The target is a type II toxin-antitoxin system RelE/ParE family toxin from Alphaproteobacteria.

Target sequence: MAFIDFIARNPMSGDEIPGTGGLRKLRWGVDGKGKRGGARVIYYYYDSAAPIYLLTVYGKSEKADMTPDERKAMSALVTVLKQHIRKKRSKP

Starting nanobody, numbered sequentially along the chain: QVQLQESGGGLVQPGGSLRLSCAASGTIIRRSAMGWYRQAPGKERELVASIGAGDPPVYAESVEGRFTISRDNVKNTLYLQMNSLKPEDTAMYYCRDIHRGSWGQGTQVTVSS

Predicted complex (target, then binder):
């Protein structure tokens, strides 16, 4: 799938979402509509040694920008993701 | 509009198991960051387990190894398999679409002799 290959090669291409501890949003073109008319993907990229965590995929009309409460919830999720990544690496 | 309906809670003895279900409409679970939260009396809601559009799931340390989050994309339903239950797992359990902020009404899990 072209999106999966693109983000694996370009993990920092999405814009950071303020207040989330490092979540990124990437706009992805669908059926020749370009980035403005396509899907949105929220994902987490820690570094090249961790998998890219794809969180949610939605169309432009399906969801407005996150509210402060939604950003807080997503930031709490990022904290758990970071702990998960660190735990896997700290054990020989 | 996202609607989430939890079920499967109940009273169980320590060491027992329960499987919670969350039927969703207005969101597509396979494309969404979904989570199970719990709230014990006098405490804030806490994340128990989550699964995003991609794998793998992640868990709070207190439940890792005992709970398993999963989903059925055909039924658009989220699950939490809860094994080796302890009294401290007693709480109201909530399903959430984390990105959209939607909550279910909750299902009570009580672990007591």
């Amino acid at each position: 799938m072209a999106f999966i290959d693109f983000i694996a090669r370009n993990p920092m291409s999405g814009d950071e979402i303020p207040g989330t501890g490092g979540l990124r949003k990437l706009r992805w073109g669908v059926d020749g509509k370009g980035k403005r008319g396509g899907a949105r993907v929220i994902y987490y990229y820690y570094d090249s040694a961790a998998p890219i965590y794809l969180l949610t995929v939605y169309g432009k009309s399906e969801k407005a920008d996150m509210t402060p409460d939604e950003r807080k919830a997503m930031s709490a999720l990022v904290t758990v993701l970071k702990q998960h990544i660190r735990k896997k690496r700290s054990k020989p | 509009q996202v609607q989430l309906q939890e079920s499967g809670g109940g009273l169980v003895q320590p060491g027992g198991s329960l499987r919670l279900s969350c039927a969703a409409s207005g969101t597509i679970i396979r494309r969404s960051a979904m989570g199970w939260y719990r709230q014990a009396p006098g405490k804030e809601r806490e994340l128990v387990a989550s699964i995003g559009a991609g794998d793998p799931p992640v868990y709070a340390e207190s439940v890792e190894g005992r709970f398993t989050i999963s989903r059925d994309n055909v039924k658009n339903t989220l699950y939490l398999q809860m094994n080796s239950l302890k009294p401290e797992d007693t709480a109201m359990y909530y399903c959430r679409d984390i990105h959209r902020g939607s909550w279910g009404q909750g299902t009570q899990v009580t672990v007591s002799s």

Every structure here is computed, and every effect reflects a prediction of the interface rather than a measurement.

## Design 1: G54I

The binder's Gly54, in CDR2, makes a backbone hydrogen bond with the target's Leu54. With G54I, the modelled interaction gets much weaker, and the starting design is kept. No reliable complex emerges, perhaps because a branched side chain cannot adopt the backbone shape that glycine allows.

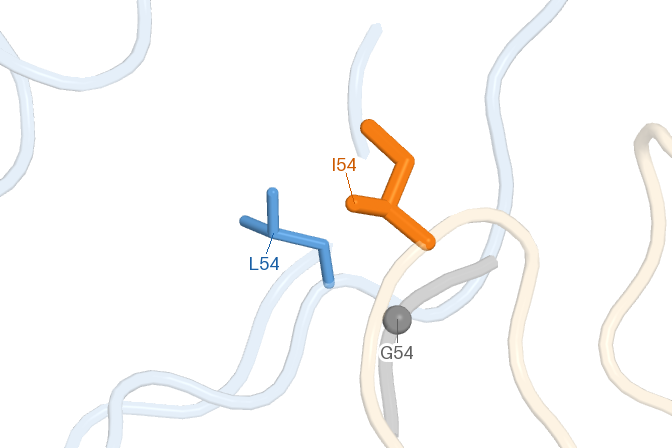
G54I beside the target's Leu54, with the old side chain gray, the new one orange and target residues blue. Throughout, dashed lines are the polar contacts of just the one model drawn; only those that persist from model to model count as bonds in the text.

## Design 2: R31N and A33S

In CDR1, Arg31 hydrogen-bonds through its backbone to the target's Thr56 and Val57, while Ala33 bonds to and rests against Leu55. The replacements leave predicted binding about the same and are not kept. The Thr56 bond disappears and Ser33 adds one to Leu55, but backbone pairing with the target strand survives, which may explain the tolerance.

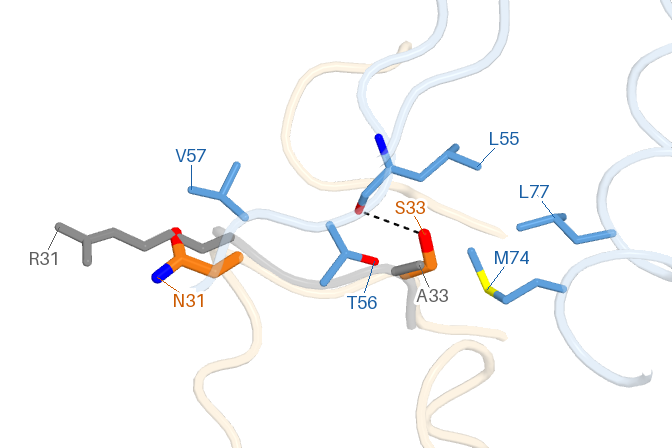
R31N and A33S with the target's Leu55, Thr56 and Val57.

## Design 3: G52T and Y59W

In CDR2, Gly52 only grazes the target's Leu54 and Leu55, and Tyr59 has no lasting contact. The modelled interaction is essentially unchanged, so neither replacement stays. Thr52 bonds to the Leu54 backbone and touches Leu55, and Trp59 reaches the target's His84, yet these additions bring no evident benefit.

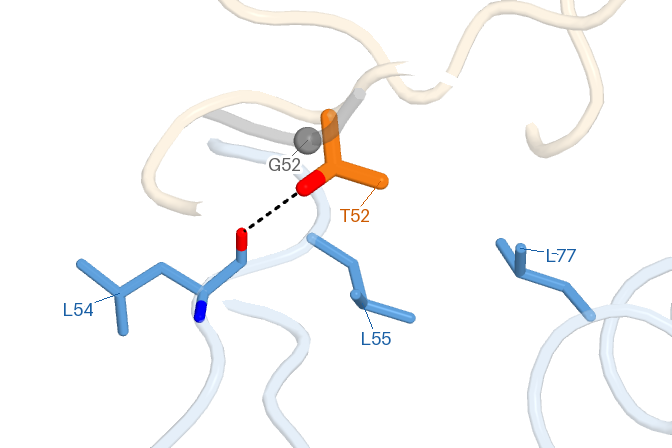
G52T with the target's Leu54, Leu55 and Leu77.

## Design 4: R100Q

Arg100, in CDR3, forms a salt bridge with the target's Glu62 and leans on Lys63. The glutamine version is expected to be a weaker binder and is dropped. Its placement is uncertain, but losing the positive charge opposite Glu62 is a plausible cause.

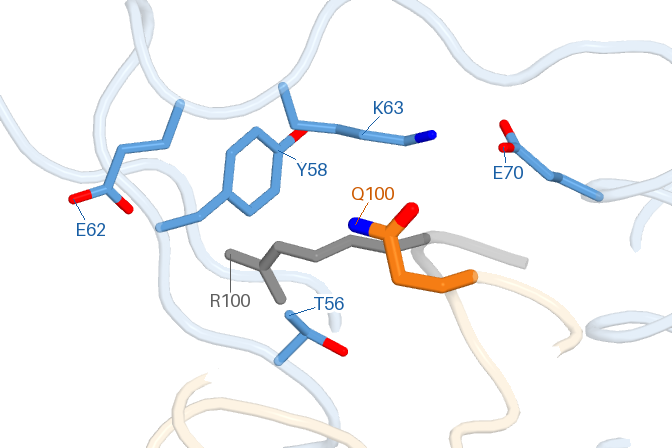
R100Q near the target's Glu62 and Lys63.

## Design 5: A53G and V58R

In CDR2, Ala53 pairs with the backbone of the target's Leu54 and Leu55, and Val58 meets its helix at Val80, Leu81 and His84. Together the replacements make the modelled interaction much weaker, and both are discarded. With no dependable structure, the cause is open: glycine may loosen the pairing, or arginine may put charge on a largely nonpolar patch.

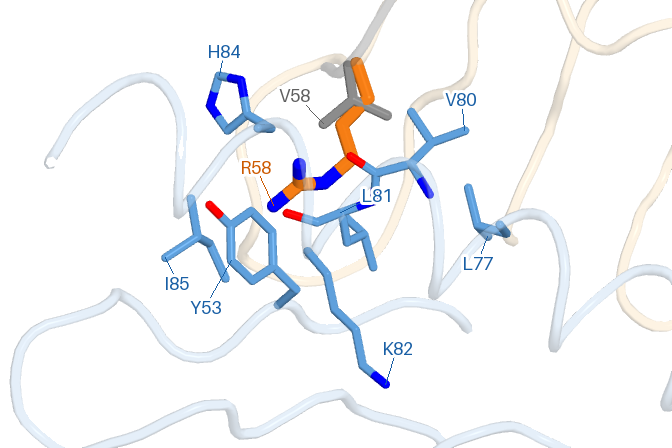
V58R laid onto the earlier design's pose, near the target's Val80, Leu81 and His84.

## Design 6: R96Q and I98V

In CDR3, Arg96 brushes the target's Ala73, and Ile98 lies against Ala73, Met74 and Leu77. Predicted binding weakens, so the starting design stands. The complex is not placed convincingly; shorter valine may cover the helix less well, though the lost charge could also matter.

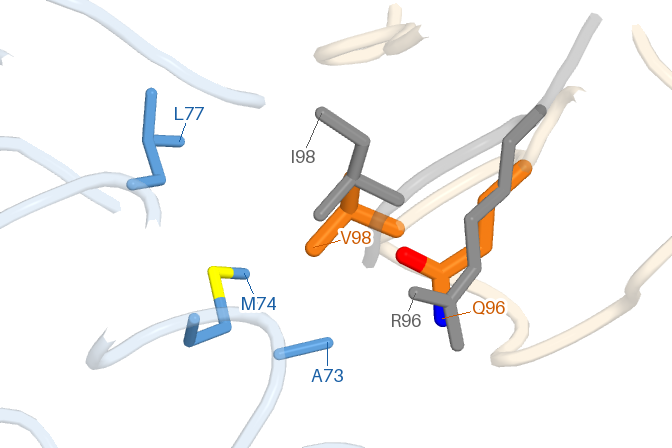
I98V and R96Q with the target's Ala73, Met74 and Leu77.

## Design 7: G54V, H99D, R100N and G101K

The binder's Gly54 bonds to the target's Leu54, Arg100 pairs with Glu62, and Gly101 has no steady partner. His99, in CDR3, fills a pocket formed by the target's Ile42, Thr56, Tyr58, Lys63, Met66 and Met74. This design is expected to be a much weaker binder and is set aside. It yields no trustworthy pose. Burying aspartate is probably costly, but the replacements at 54 and 100 also resemble earlier losses.

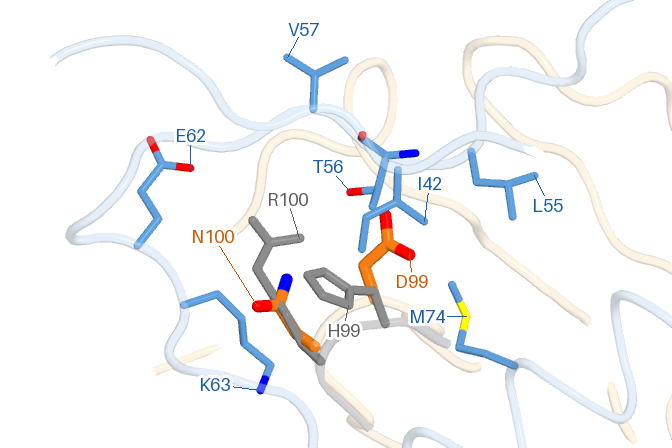
H99D and R100N laid onto the earlier design's pose, near the target's Ile42, Glu62 and Met74.

## Design 8: A33L and G101N

The binder's Ala33 touches only the target's Leu55, and Gly101 makes no regular contact. The modelled interaction gets much stronger, making this the best design so far. Leu33 gives up a backbone bond but spans the target's Leu55, Met74 and Leu77, as Ile98 loses touch with Met74. Asn101 meets the target's Glu70 and Ala73. Filling the hydrophobic space between strand and helix is a likely explanation, although neither replacement is tested alone.

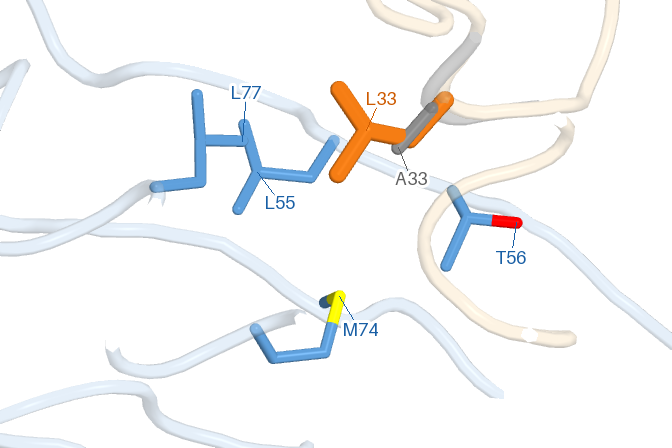
A33L with the target's Leu55, Met74 and Leu77.

## Design 9: G52L

The binder's Gly52 still sits at the edge of the target's Leu54 and Leu55. Leucine here makes the modelled interaction much weaker and is not adopted. No credible pose results, suggesting that CDR2, with its present sequence, cannot accommodate this side chain.

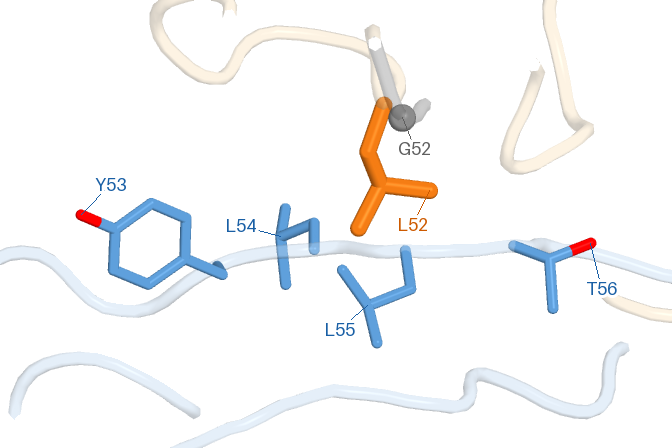
G52L laid onto the earlier design's pose, beside the target's Tyr53, Leu54 and Leu55.

## Design 10: R31T

Besides its backbone bonds, the binder's Arg31 now rests on the target's Val57 and forms a salt bridge with Glu62. A weaker binder is expected from R31T, so arginine stays. Threonine preserves the backbone bonds but not the salt bridge, which may matter because Arg100 no longer pairs with Glu62 in the best design so far.

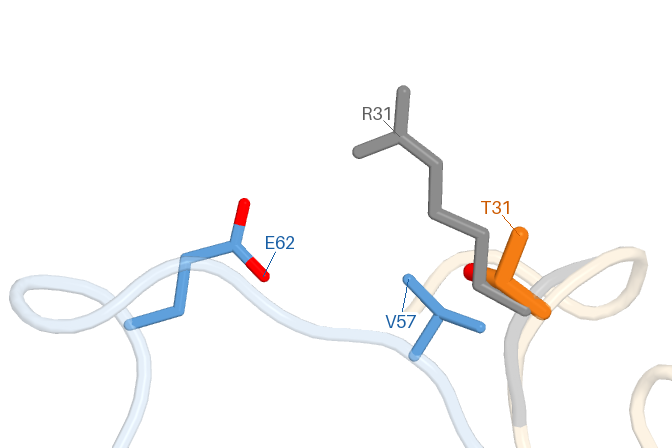
R31T with the target's Val57 and Glu62.

## Design 11: H99Y and R100F

The binder's His99 occupies its pocket, and Arg100 lies against the target's Lys63. The modelled interaction gets weaker, and the pair is rejected. Tyr99 retains the pocket contacts and hydrogen-bonds to the target's Tyr58, while Phe100 touches Tyr58, Glu62 and Lys63. These contacts do not explain the decline, though removing a positive charge near Glu62 may contribute.

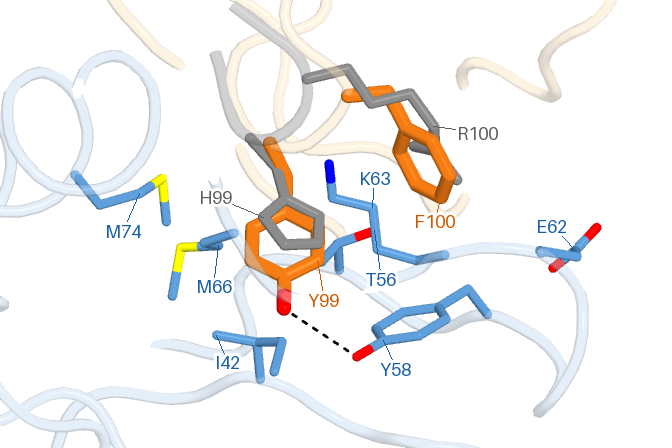
H99Y and R100F with the target's Tyr58, Glu62, Lys63 and Met66.

## Design 12: H99N

Here only the binder's His99 changes, in the pocket lined by the target's Ile42, Tyr58, Met66 and Met74. Predicted binding falls sharply, and histidine is retained. Asn99 hydrogen-bonds to the target's Thr56 but loses the ring's packing. A small polar group apparently cannot substitute for filling this space.

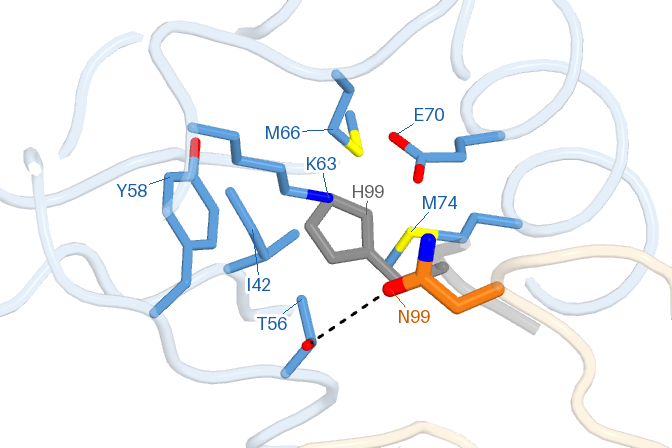
H99N among the target's Ile42, Thr56, Tyr58, Met66 and Met74.

## Design 13: P56T, P57E, V58L and N101G

The binder's Pro56 touches the target's Pro51 and Tyr53, while Pro57 has no stable contact. Val58 meets the target's Tyr53, Leu81 and His84, and Asn101 meets Glu70 and Ala73. The modelled interaction gets stronger, and this becomes the best design so far.

The new Thr56 stays on the target's Tyr53, Glu57 skims His84, and Leu58 covers Leu77, Leu81 and His84. Arg100 regains its salt bridge with Glu62. Leucine's longer reach or a CDR2 freed of two prolines could be responsible. Since glycine returns at 101, Asn101 appears dispensable here.

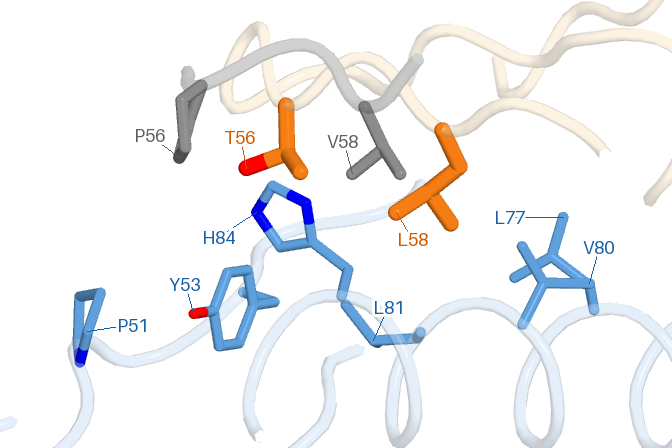
V58L and P56T with the target's Tyr53, Leu77, Leu81 and His84.

## Design 14: A53L, T56I, L58G and R96K

The binder's Ala53 pairs with the target strand, Thr56 touches Tyr53, Leu58 covers the helix, and Arg96 just reaches Ala73. The result is expected to be a much weaker binder and is not carried forward. No pose is reliable. Stripping away the Leu58 side chain or crowding position 53 could each do harm, and their effects cannot be separated.

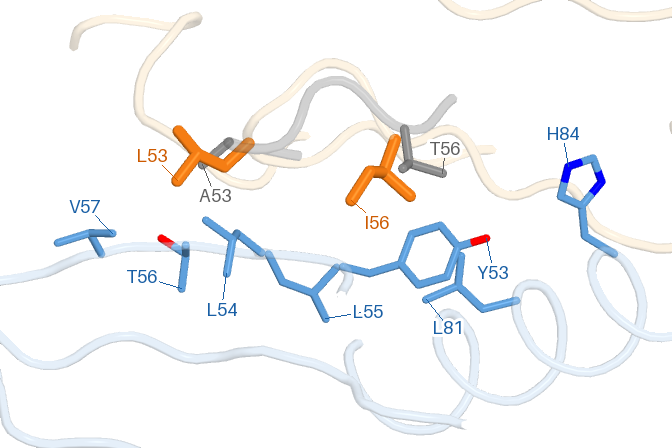
A53L and T56I near the target's Tyr53, Leu54, Leu55 and His84.

## Design 15: G52L

G52L is tried again, with the binder's Gly52 still scarcely contacting the target's Leu54 and Leu55. This time the modelled interaction gets stronger, giving a new best design so far. Leu52 nestles against the target's Tyr53 and Leu55, the binder's Thr56 reaches His84, and Arg31 gains a bond to the Val57 backbone.

Only the replacements of design 13 separate this from design 9. Removing the prolines may have let the loop make room for leucine. A replacement's predicted value can thus reverse when its neighbors change.

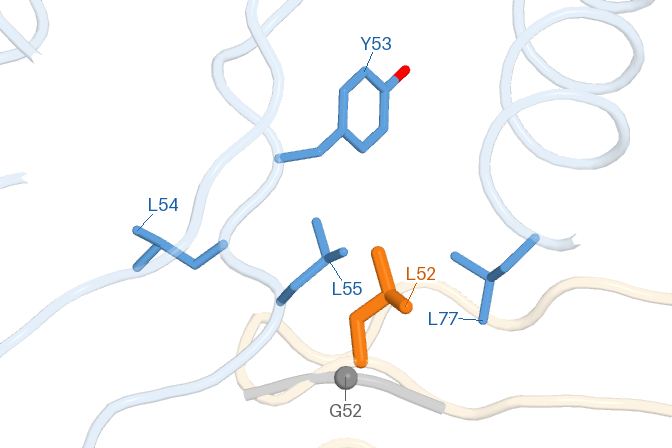
G52L with the target's Tyr53, Leu54 and Leu55.

## Design 16: S32N

Ser32, in CDR1, makes only glancing contact with the target's Leu55 and Thr56. Asparagine leaves the modelled interaction at about the same strength and is not kept. It remains equally peripheral, and although the neighboring Arg31 loses its Glu62 salt bridge and extra Val57 bond, little cost appears.

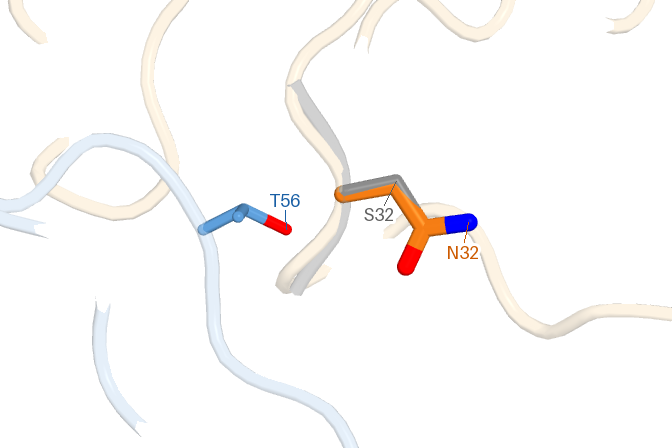
S32N beside the target's Thr56.

## Design 17: L33A, L52G, T56P and L58V

These replacements restore starting residues where the binder's Leu33, Leu52, Thr56 and Leu58 cover the target's Tyr53, Leu55, Met74, Leu77, Leu81 and His84. The modelled interaction gets much weaker, so none is kept. Position 33 no longer reaches the helix, position 52 loses its packing, and Val58 trades Leu77 for Val80. The group probably matters as a shared hydrophobic surface. Glu57 remains, so it is evidently not enough alone.

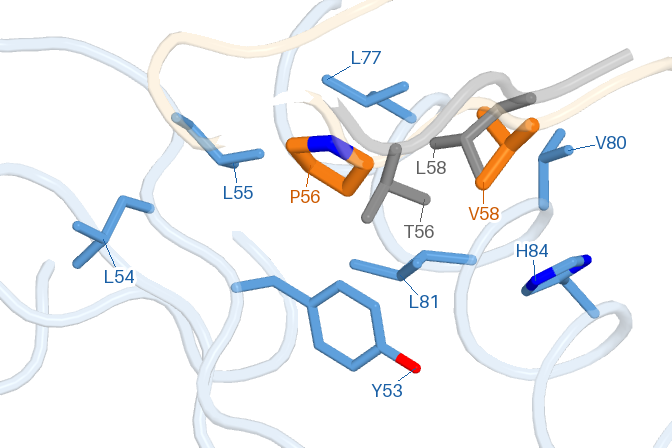
L58V and T56P with the target's Tyr53, Leu77, Val80, Leu81 and His84.

## Design 18: R31T

The binder's Arg31 bonds to the target's Thr56 and Val57 and pairs with Glu62. On this background, R31T hardly changes predicted binding, and arginine is left in place. Thr31 keeps the main backbone bonds without the salt bridge. Unlike in design 10, the parent design also has Arg100 paired with Glu62, which may cushion the loss.

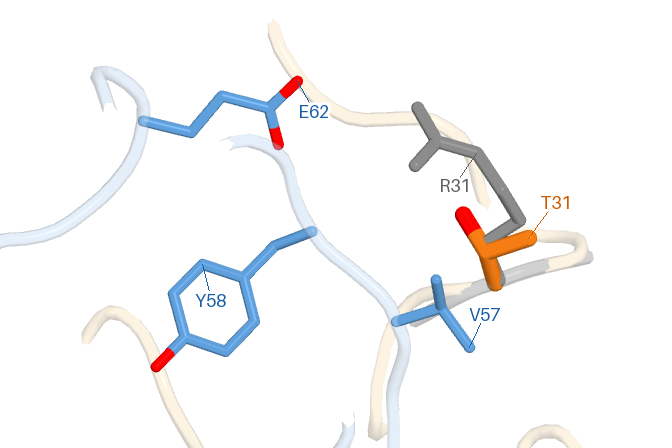
R31T with the target's Val57, Tyr58 and Glu62.

## Design 19: L58Y and Y59H

The binder's Leu58 sits against the target's Leu77, Leu81 and His84, while Tyr59 hardly reaches Val80. This design is expected to be a weaker binder and is not adopted. The new tyrosine touches only the target's Val80, and His59 finds no steady partner. The rigid ring probably fits the helix less well than leucine, though both replacements may contribute.

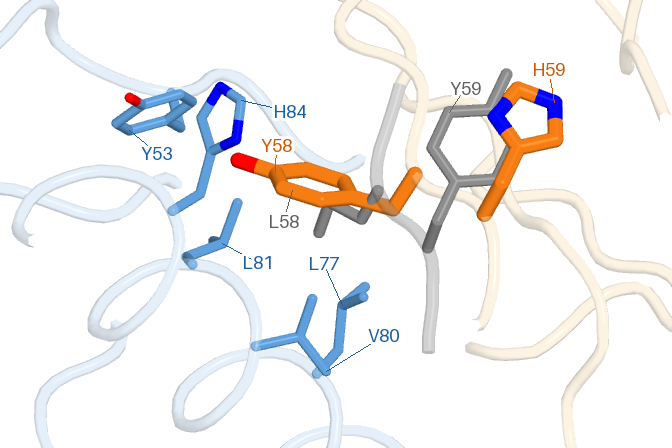
L58Y and Y59H with the target's Leu77, Val80, Leu81 and His84.

## What the target wants

The best design overall is design 15, carrying A33L, G52L, P56T, P57E and V58L. Its interface is confidently modelled, and it is expected to be a much stronger binder than the start.

Its sequence: QVQLQESGGGLVQPGGSLRLSCAASGTIIRRSLMGWYRQAPGKERELVASILAGDTELYAESVEGRFTISRDNVKNTLYLQMNSLKPEDTAMYYCRDIHRGSWGQGTQVTVSS

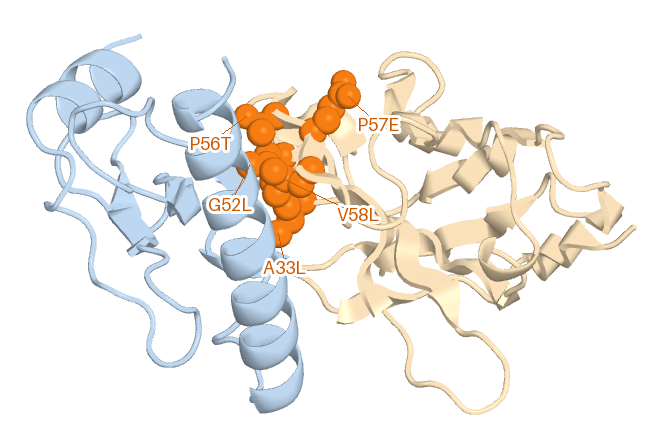
The whole complex, with the target pale blue, the binder pale orange and side chains that differ from the start as orange spheres.

The predictions favor a binder that pairs with the target's strand from Leu54 to Val57, through the backbone at positions 31, 53 and 54, and covers the adjoining nonpolar surface. Leucine suits position 33, against the target's Leu55, Met74 and Leu77, and position 58, against Leu77, Leu81 and His84. It also suits position 52, against Tyr53 and Leu55, but only alongside the replacements that include Thr56 and Glu57 in place of the binder's prolines.

They also favor histidine's ring in the pocket at position 99 and positive charge near the target's Glu62, from Arg100 and, less consistently, Arg31. Salt bridges from the binder's Arg96 to Asp69 and from framework Glu64 to Lys87 complete the modelled interface, though neither is tested alone.

The predictions argue against branched residues at 54 and small polar or acidic ones at 99. Less certainly, since these came with other replacements, they disfavor changing Ala53 or placing arginine, glycine or tyrosine at 58.